The target is a siderophore-interacting protein from Hyphomicrobiales.

Target sequence: MSSVDFVMLRNLSHRSIMPPMDWCLIAGDETAIPAIARMLELLPDTLRGVVLIEVAARAEEQQLLSPAGIEVRWLHRNGVAAGRSTLLEEEVKAVQPPSDVTFGLWVGAESATARALRTYWRKELGLSRTNTRAVSFWKLGVSESDHQRPHD

Starting minibinder sequence: MEEKIYAVKVRKKNGTVYVYDKNLTKSEAIKLASELSFRVGDDVKEITVEDEKGNTVFTAKFI

Modelled complex:
């Protein structure tokens, strides 16, 4: 296997492959669920970790297939508007990656949330680009993302 | 009857843009673009879904 970033490639002519890692944290809101679901389908059965998914309420949870070593935790906004909640950021920061292992951290969420977590990982914790990835799927107050916005 | 007028485009940091897939329904294209966002390398700036007129209806932007 060649050295690669955290991202897996489907049907692309790249040399990129997922780097070896022992543990992962994967976080997002509703807009990231398709990415998270696909990631869980493709990740090795031996990978351990935590998935944190923020949704409006328990009724918005979805059935996901995941490796046995990965725990999926659903976070509920319960009346707090999408994009206004700090729940995902707070819960991600509360997770302690295991020491002495190779790990990866991924977030897909609202722009400010994704940026806050990227800054936390890279500036406060000093983690490298090879271990962290942040993706903005929508931005509060931007009309072009209206159809992407989670419902409250 | 859903319109198959949407394309998924990958926009690289160097300014290159290519069509990853096309002739998709809106829901198919958004799902594909979201799935693709965890698989692309560090040279990608963003992934967009566009209609036949070039209007963007979904963006996954790497930060």
């Amino acid at each position: 296997m060649s050295s690669v970033d955290f991202v897996m490639l489907r049907n692309l002519s790249h040399r990129s492959i997922m780097p070896p890692m022992d543990w992962c944290l994967i976080a997002g809101d509703e807009t990231a669920i398709p990415a998270i679901a696909r990631m869980l389908e493709l990740l090795p059965d031996t990978l351990r970790g935590v998935v944190l998914i923020e949704v409006a309420a328990r009724a918005e949870e979805q059935q996901l297939l995941s490796p046995a070593g990965i725990e999926v935790r659903w976070l509920h906004r319960n009346g707090v508007a999408a994009g206004r909640s700090t729940l995902l950021e707070e819960e991600v920061k509360a997770v302690q990656p295991p020491s002495d292992v190779t790990f990866g951290l991924w977030v897909g969420a609202e722009s400010a949330t994704a940026r806050a977590l990227r800054t936390y990982w890279r500036k406060e914790l000093g983690l490298s680009r090879t271990n962290t990835r942040a993706v903005s799927f929508w931005k509060l107050g931007v009309s072009e993302s209206d159809h992407q916005r989670p419902h409250d | 009857m859903e319109e198959k007028i949407y394309a998924v485009k990958v926009r690289k940091k160097n300014g290159t843009v290519y069509v990853y897939d096309k002739n998709l329904t809106k829901s198919e294209a958004i799902k594909l673009a979201s799935e693709l966002s965890f698989r692309v390398g560090d040279d990608v700036k963003e992934i967009t879904v566009e209609d036949e007129k070039g209007n963007t209806v979904f963006t996954a932007k790497f930060i």

All structures and binding outcomes described here are predicted from models of the complex, not measured.

## Variant 1: E35Q

All told, the E35Q variant is predicted to bind about as well as the starting design, which remains the parent. Gln35, in the binder's helix, rests against target Pro34 and Arg38 just as Glu35 does. The amide keeps the side chain's shape, and the lost charge seems to matter little in this pose.

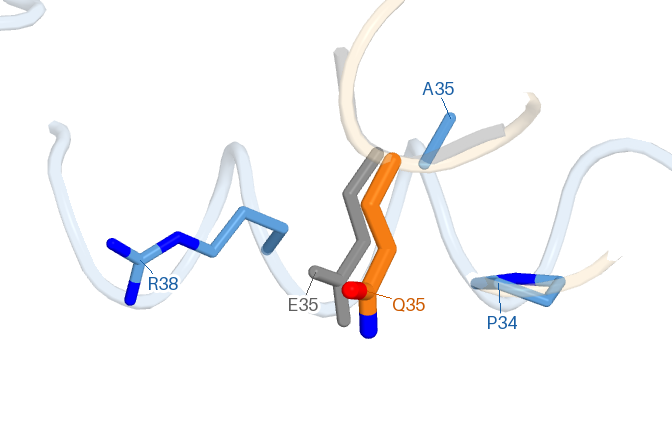
The E35Q swap beside target Pro34, Ala35 and Arg38, with the old side chain gray, the new one orange and target residues blue. Throughout, dashed lines are the polar contacts of just the one model drawn; the description keeps to bonds found in a majority of the models.

## Variant 2: A60T and K61T

What A60T and K61T do to predicted binding is weaken it sharply, and both are discarded. In the binder's fourth strand, residue 60 still touches target Phe137, and residue 61 keeps its backbone hydrogen bond to target Ser136. These unchanged contacts explain neither the loss nor which swap causes it.

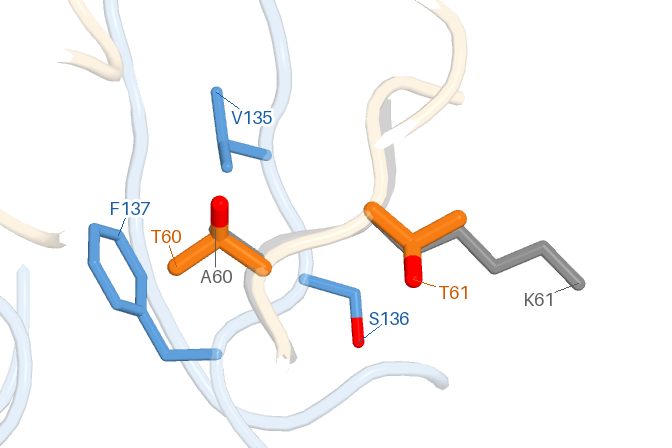
A60T and K61T with target Val135, Ser136 and Phe137.

## Variant 3: L36S

Once L36S is made, the modelled interaction is strengthened, and this variant becomes the parent. Neither leucine nor serine at this helix position makes steady contact with the target. The pose shifts, so the smaller, polar side chain may act indirectly, by changing how the helix settles.

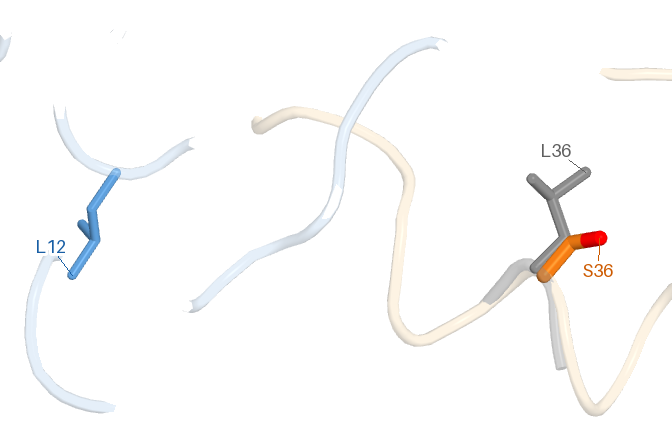
L36S with target Leu12.

## Variant 4: S37I and K61W

Taken as a pair, S37I and K61W appear to disfavor binding in the model, and the parent stays. Binder Ile37 keeps the serine's contact with target Phe137 and adds a backbone hydrogen bond to target Arg133. Trp61 retains the backbone bond to target Ser136 and also leans on that residue. However, the pose shifts, and binder Ser34 loses its hydrogen bond to the backbone of target Thr31. The added bulk may displace the helix, though neither swap can be singled out.

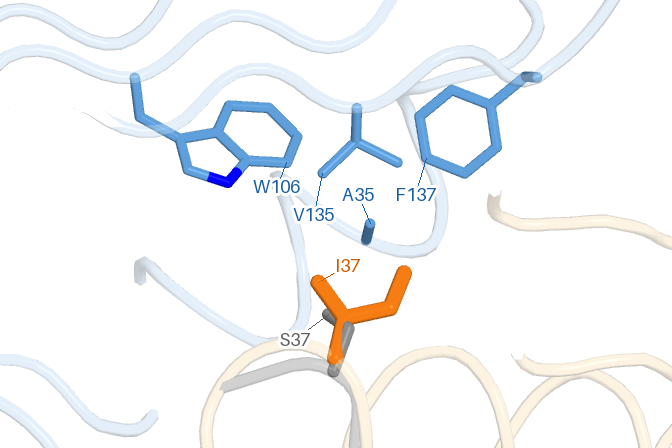
S37I with target Ala35, Trp106, Val135 and Phe137, the old binder laid onto the new pose.

## Variant 5: D21H and R39Y

D21H and R39Y leave the binder's predicted affinity about the same, and neither is kept. Position 21, in the second strand, has no steady target contact either way. In the helix, binder Arg39 lies near the like charge of target Arg38, whereas Tyr39 hydrogen-bonds to that arginine, touches target Leu42 and forms a backbone bond with target Asn11. Binder Ile63 meanwhile loses packing against target Arg118 and Ser136, perhaps offsetting any benefit.

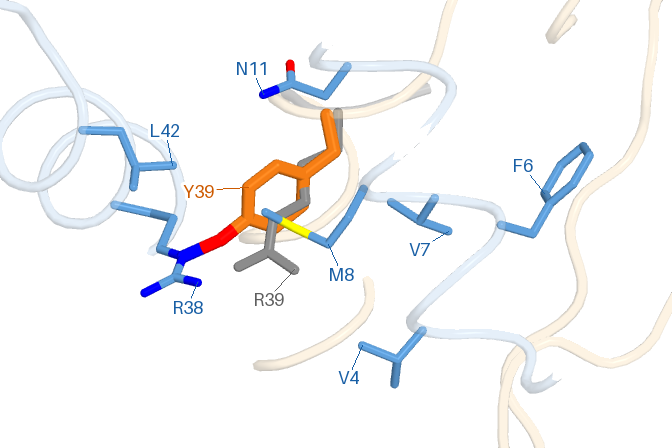
R39Y with target residues including Asn11, Arg38 and Leu42.

## Variant 6: Y18F and I63L

Overall, the variant with Y18F and I63L is expected to bind much like the parent, which is retained. Binder Phe18, in the second strand, reaches target Val4, where the tyrosine has no steady contact. At the binder's C-terminus, Leu63 trades the isoleucine's packing on target Arg118 for target Ala114, while preserving the backbone hydrogen bonds. The site seems to accept either isomer.

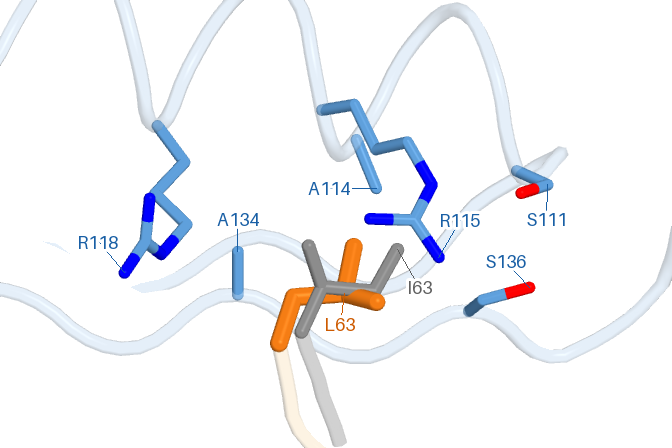
I63L with target residues including Ala114, Arg115, Arg118 and Ala134.

## Variant 7: K61E and I63L

The computed effect of K61E and I63L is to strengthen binding, and both pass into the new parent. Binder Glu61 keeps the backbone bond to target Ser136 and adds a salt bridge with target Arg115, which lysine cannot form. Leu63 again packs against target Ala114, although in this shifted pose its backbone bond to target Arg118 is lost. Since I63L brings no gain alongside Y18F, the charge reversal is the likelier source of improvement, but it is not tested alone.

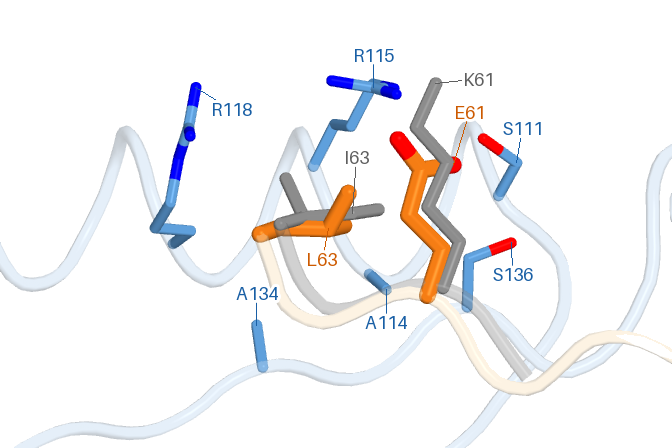
K61E and I63L with target residues including Ala114, Arg115, Arg118 and Ser136.

## Variant 8: D42E

With D42E in place, the predicted interaction stays about as it is in the parent, and the swap is dropped. Asp42, in the loop after the binder's helix, only grazes target Arg133, while the longer glutamate forms a salt bridge with target Arg129. An exposed ion pair may gain little over the same charges solvated by water.

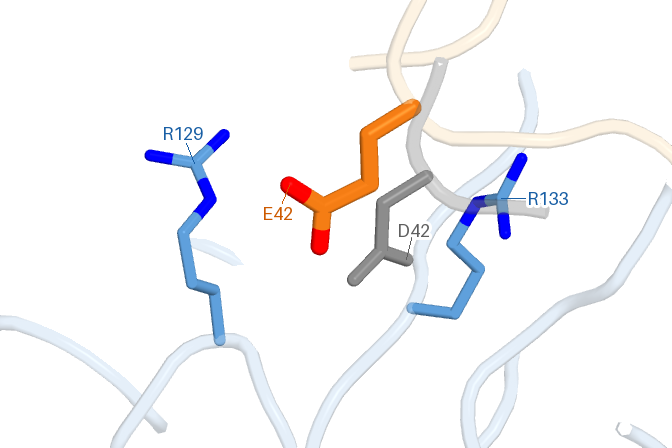
D42E with target Arg129 and Arg133.

## Variant 9: R39Q and L63V

Taken together, R39Q and L63V appear neutral for modelled binding, so the parent is unchanged. Binder Gln39 removes the like-charge pairing with target Arg38 and touches target Leu42. The shorter Val63 loses contact with target Ser136 but holds on to Ala114, Ala134 and Arg115. As the pose shifts, binder Phe38 also leaves target Arg38. Both swaps may be harmless, or their effects may cancel.

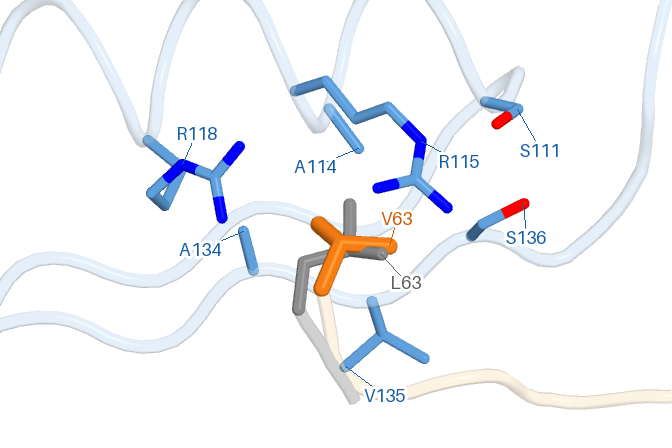
L63V with target residues including Ala114, Arg115, Ala134 and Ser136.

## Variant 10: D42S and F58M

D42S and F58M are predicted to make the binder bind worse, and they are set aside. Binder Ser42 gives up the aspartate's marginal contact with target Arg133. Met58, in the fourth strand, touches target Phe137 and Gln148 as the phenylalanine does. The cost could lie in removing an acid near target arginines, or in replacing a rigid aromatic ring with a flexible chain.

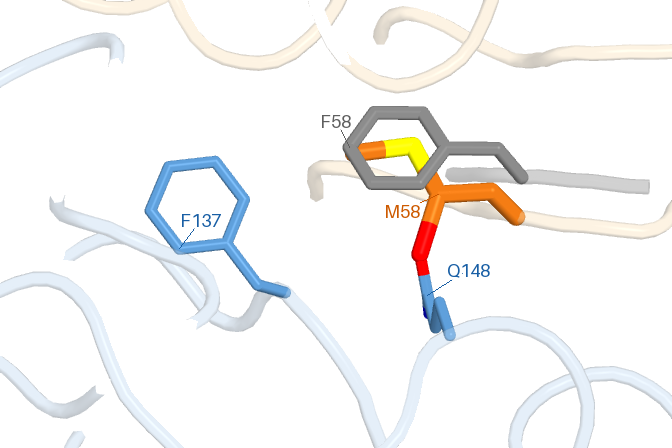
F58M with target Phe137 and Gln148.

## Variant 11: E35S and E61P

All told, the variant with E35S and E61P is computed to bind far more weakly, and it goes no further. The binder adopts a different pose. Its residue 35 moves from target Pro34 and Arg38 to Pro44, and Pro61 lies against target Leu42, without the glutamate's links to target Arg115 and Ser136. Proline lacks both a charge and a backbone amide hydrogen, so it plausibly breaks the strand pairing, although E35S may contribute.

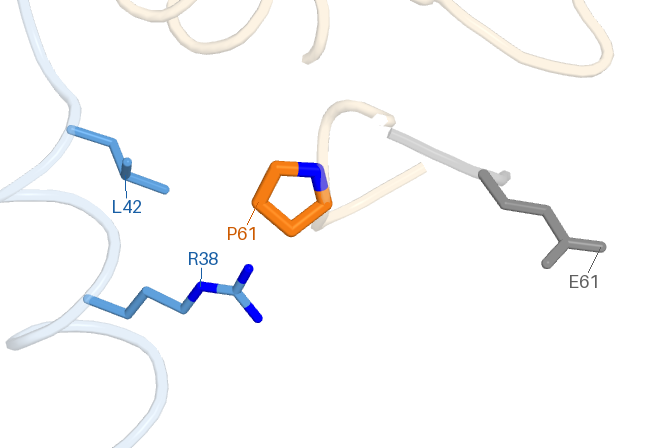
E61P with target Arg38 and Leu42, the old binder laid onto the new pose.

## Variant 12: F38L and A60V

What F38L and A60V do in the model is weaken binding, so the parent stands. In the binder's helix, Leu38 keeps the phenylalanine's contacts with target Arg38 and Met39 but exchanges Leu42 for Ala35. Val60 still touches target Phe137, yet the pose shifts: binder Ser37 and Phe58 lose that ring, and binder Val40 loses its backbone bond to target Arg133. Valine, like threonine earlier, may be too bulky at position 60, though neither is tested alone.

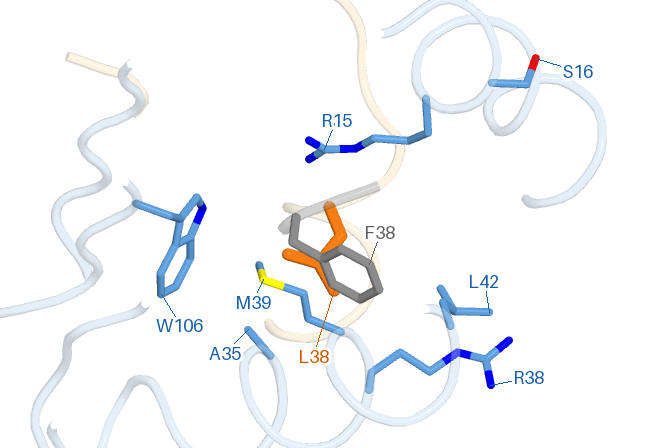
F38L with target residues including Ala35, Arg38, Met39 and Leu42.

## Variant 13: L63F

Once L63F is made, the predicted interaction is undermined, and leucine is retained. Binder Phe63 keeps the leucine's contacts and adds both packing and a backbone hydrogen bond with target Arg118, so lost contacts cannot explain the decline. A rigid ring may fit this site less comfortably than a branched aliphatic chain.

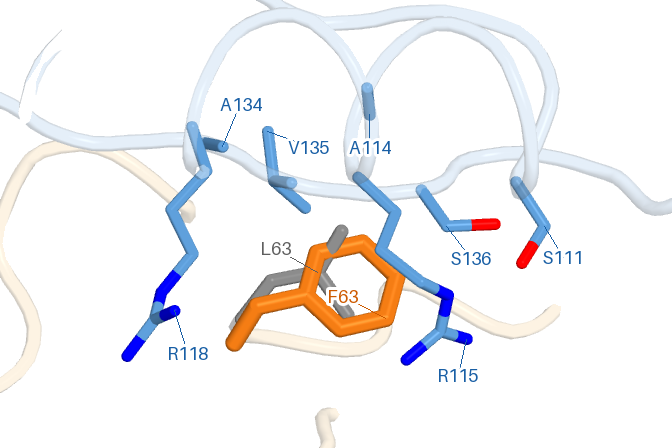
L63F with target residues including Ala114, Arg115, Arg118 and Ala134.

## Variant 14: K31R and L63W

In combination, K31R and L63W appear to disfavor modelled binding strongly, and neither is carried forward. In the binder's helix, Lys31 only brushes target Pro34, and Arg31 makes no steady contact. Trp63 reaches target Arg118 but no longer packs against Ala114 or Ala134, and binder Glu61 loses its salt bridge with target Arg115. With the L63F result, this suggests that large rings crowd the site, although K31R may share the blame.

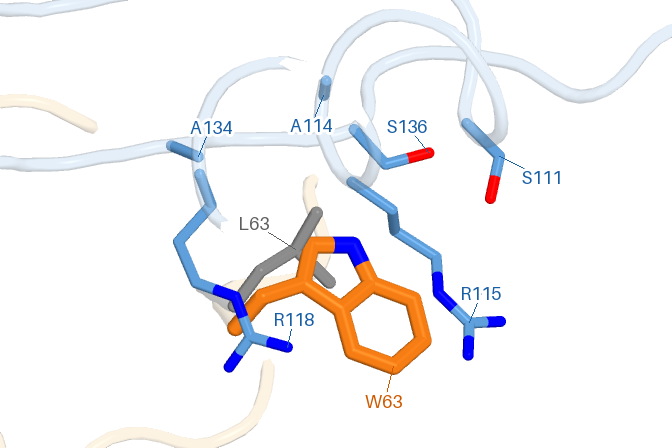
L63W with target residues including Ala114, Arg115, Arg118 and Ala134.

## Variant 15: V19F

V19F lowers the binder's predicted affinity and is discarded. Neither residue at this second-strand position touches the target steadily, so the contacts offer no explanation. The larger ring may disturb the binder's own packing.

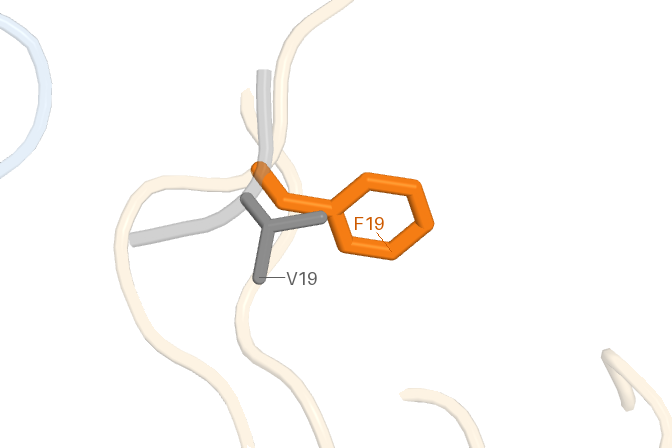
V19F, with no target residue close enough to be drawn.

## Variant 16: S34V and F38L

On balance, the variant with S34V and F38L is predicted to bind more strongly, and it becomes the parent. Binder Val34 gives up the serine's hydrogen bond to the backbone of target Thr31 and sits against target Pro34 and Ala35, a small nonpolar patch suited to valine. Leu38 stays on target Arg38 and Met39 but releases Leu42. The pose shifts, and binder Thr56, Phe58 and Thr59 gain backbone hydrogen bonds to target His147 or Gln148. Because F38L also appears in a weaker variant with A60V, its effect may depend on its partner.

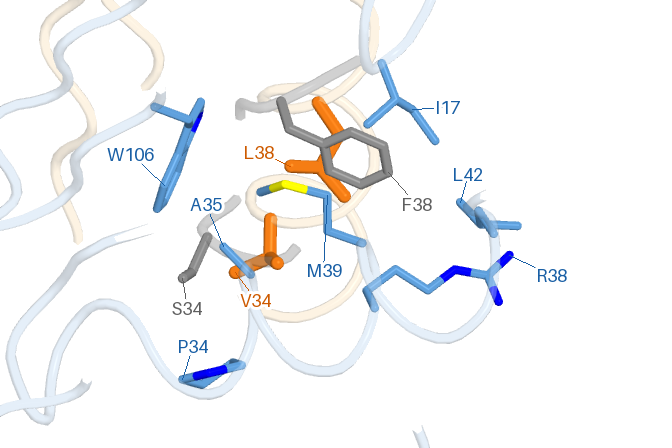
S34V and F38L with target residues including Pro34, Ala35, Arg38 and Met39.

## Variant 17: L38F and D42N

The expected effect of L38F and D42N is to weaken binding, and the parent is kept. Binder Phe38 regains target Leu42, but the pose shifts and binder Glu35 loses its salt bridge with target Arg38. In the parent, binder Asp42 pairs with target Arg15, whereas neutral Asn42 only skims target Arg133. Either the returning ring or the missing charge could be responsible.

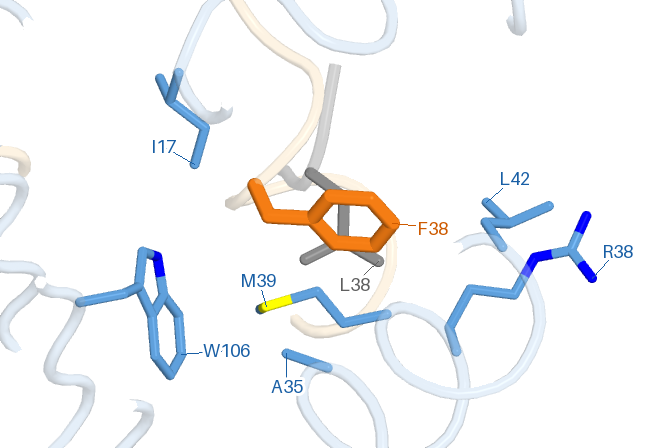
L38F with target residues including Ala35, Arg38, Met39 and Leu42.

## Variant 18: R39K

After R39K, the modelled interaction is about as strong as in the parent, which is retained. Binder Arg39 makes a backbone bond with target Arg15 and sits near the like charge of target Arg38. In a shifted pose, Lys39 rests on target Leu12 instead. As with tyrosine and glutamine, the position appears tolerant.

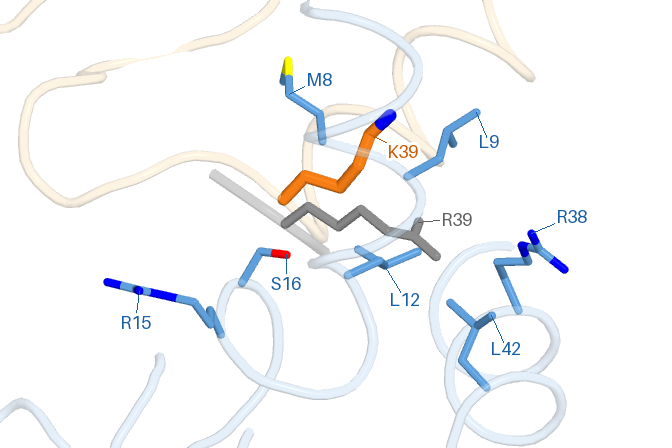
R39K with target residues including Leu12, Arg15 and Arg38.

## What the predictions favor

The best design overall is variant 16, which carries S34V, L36S, F38L, K61E and I63L and is predicted to bind far better than the start.

Final sequence: MEEKIYAVKVRKKNGTVYVYDKNLTKSEAIKLAVESSLRVGDDVKEITVEDEKGNTVFTAEFL

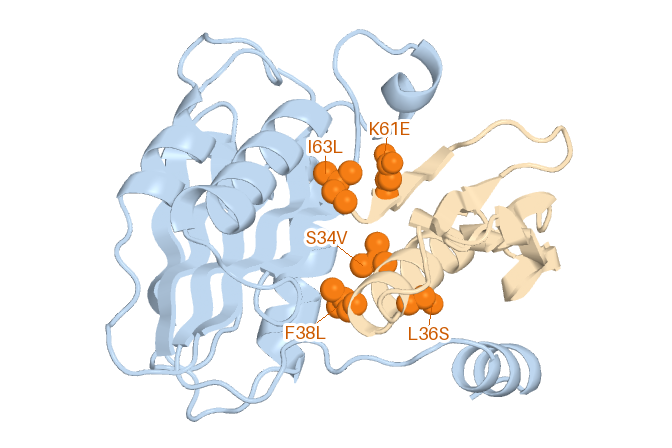
The final complex, with the target pale blue, the binder pale orange and the side chains that differ from the start as orange spheres.

The predictions favor a binder that engages this target with both a strand and a helix. Binder residues 56 to 63 supply backbone hydrogen bonds to target Ala134, Ser136, His147 and Gln148. Along this stretch, the models prefer phenylalanine at 58 and alanine at 60 against target Phe137, glutamate at 61 facing target Arg115, and a branched aliphatic residue at 63 beside target Ala114. Binder Phe62 covers target Arg133 and Val135, but is never varied.

On the helix, the favored combination is valine at 34 against target Pro34 and Ala35, leucine at 38 against target Arg38 and Met39, and serine at 36, which seems to act indirectly. Position 39 accepts varied side chains. In the following loop, either acid appears suitable at 42, near the target's arginines.

The predictions argue against aromatic rings at binder positions 19 and 63. They also caution against proline at 61, larger residues at 60 and neutral residues at 42, although that evidence comes only from paired swaps.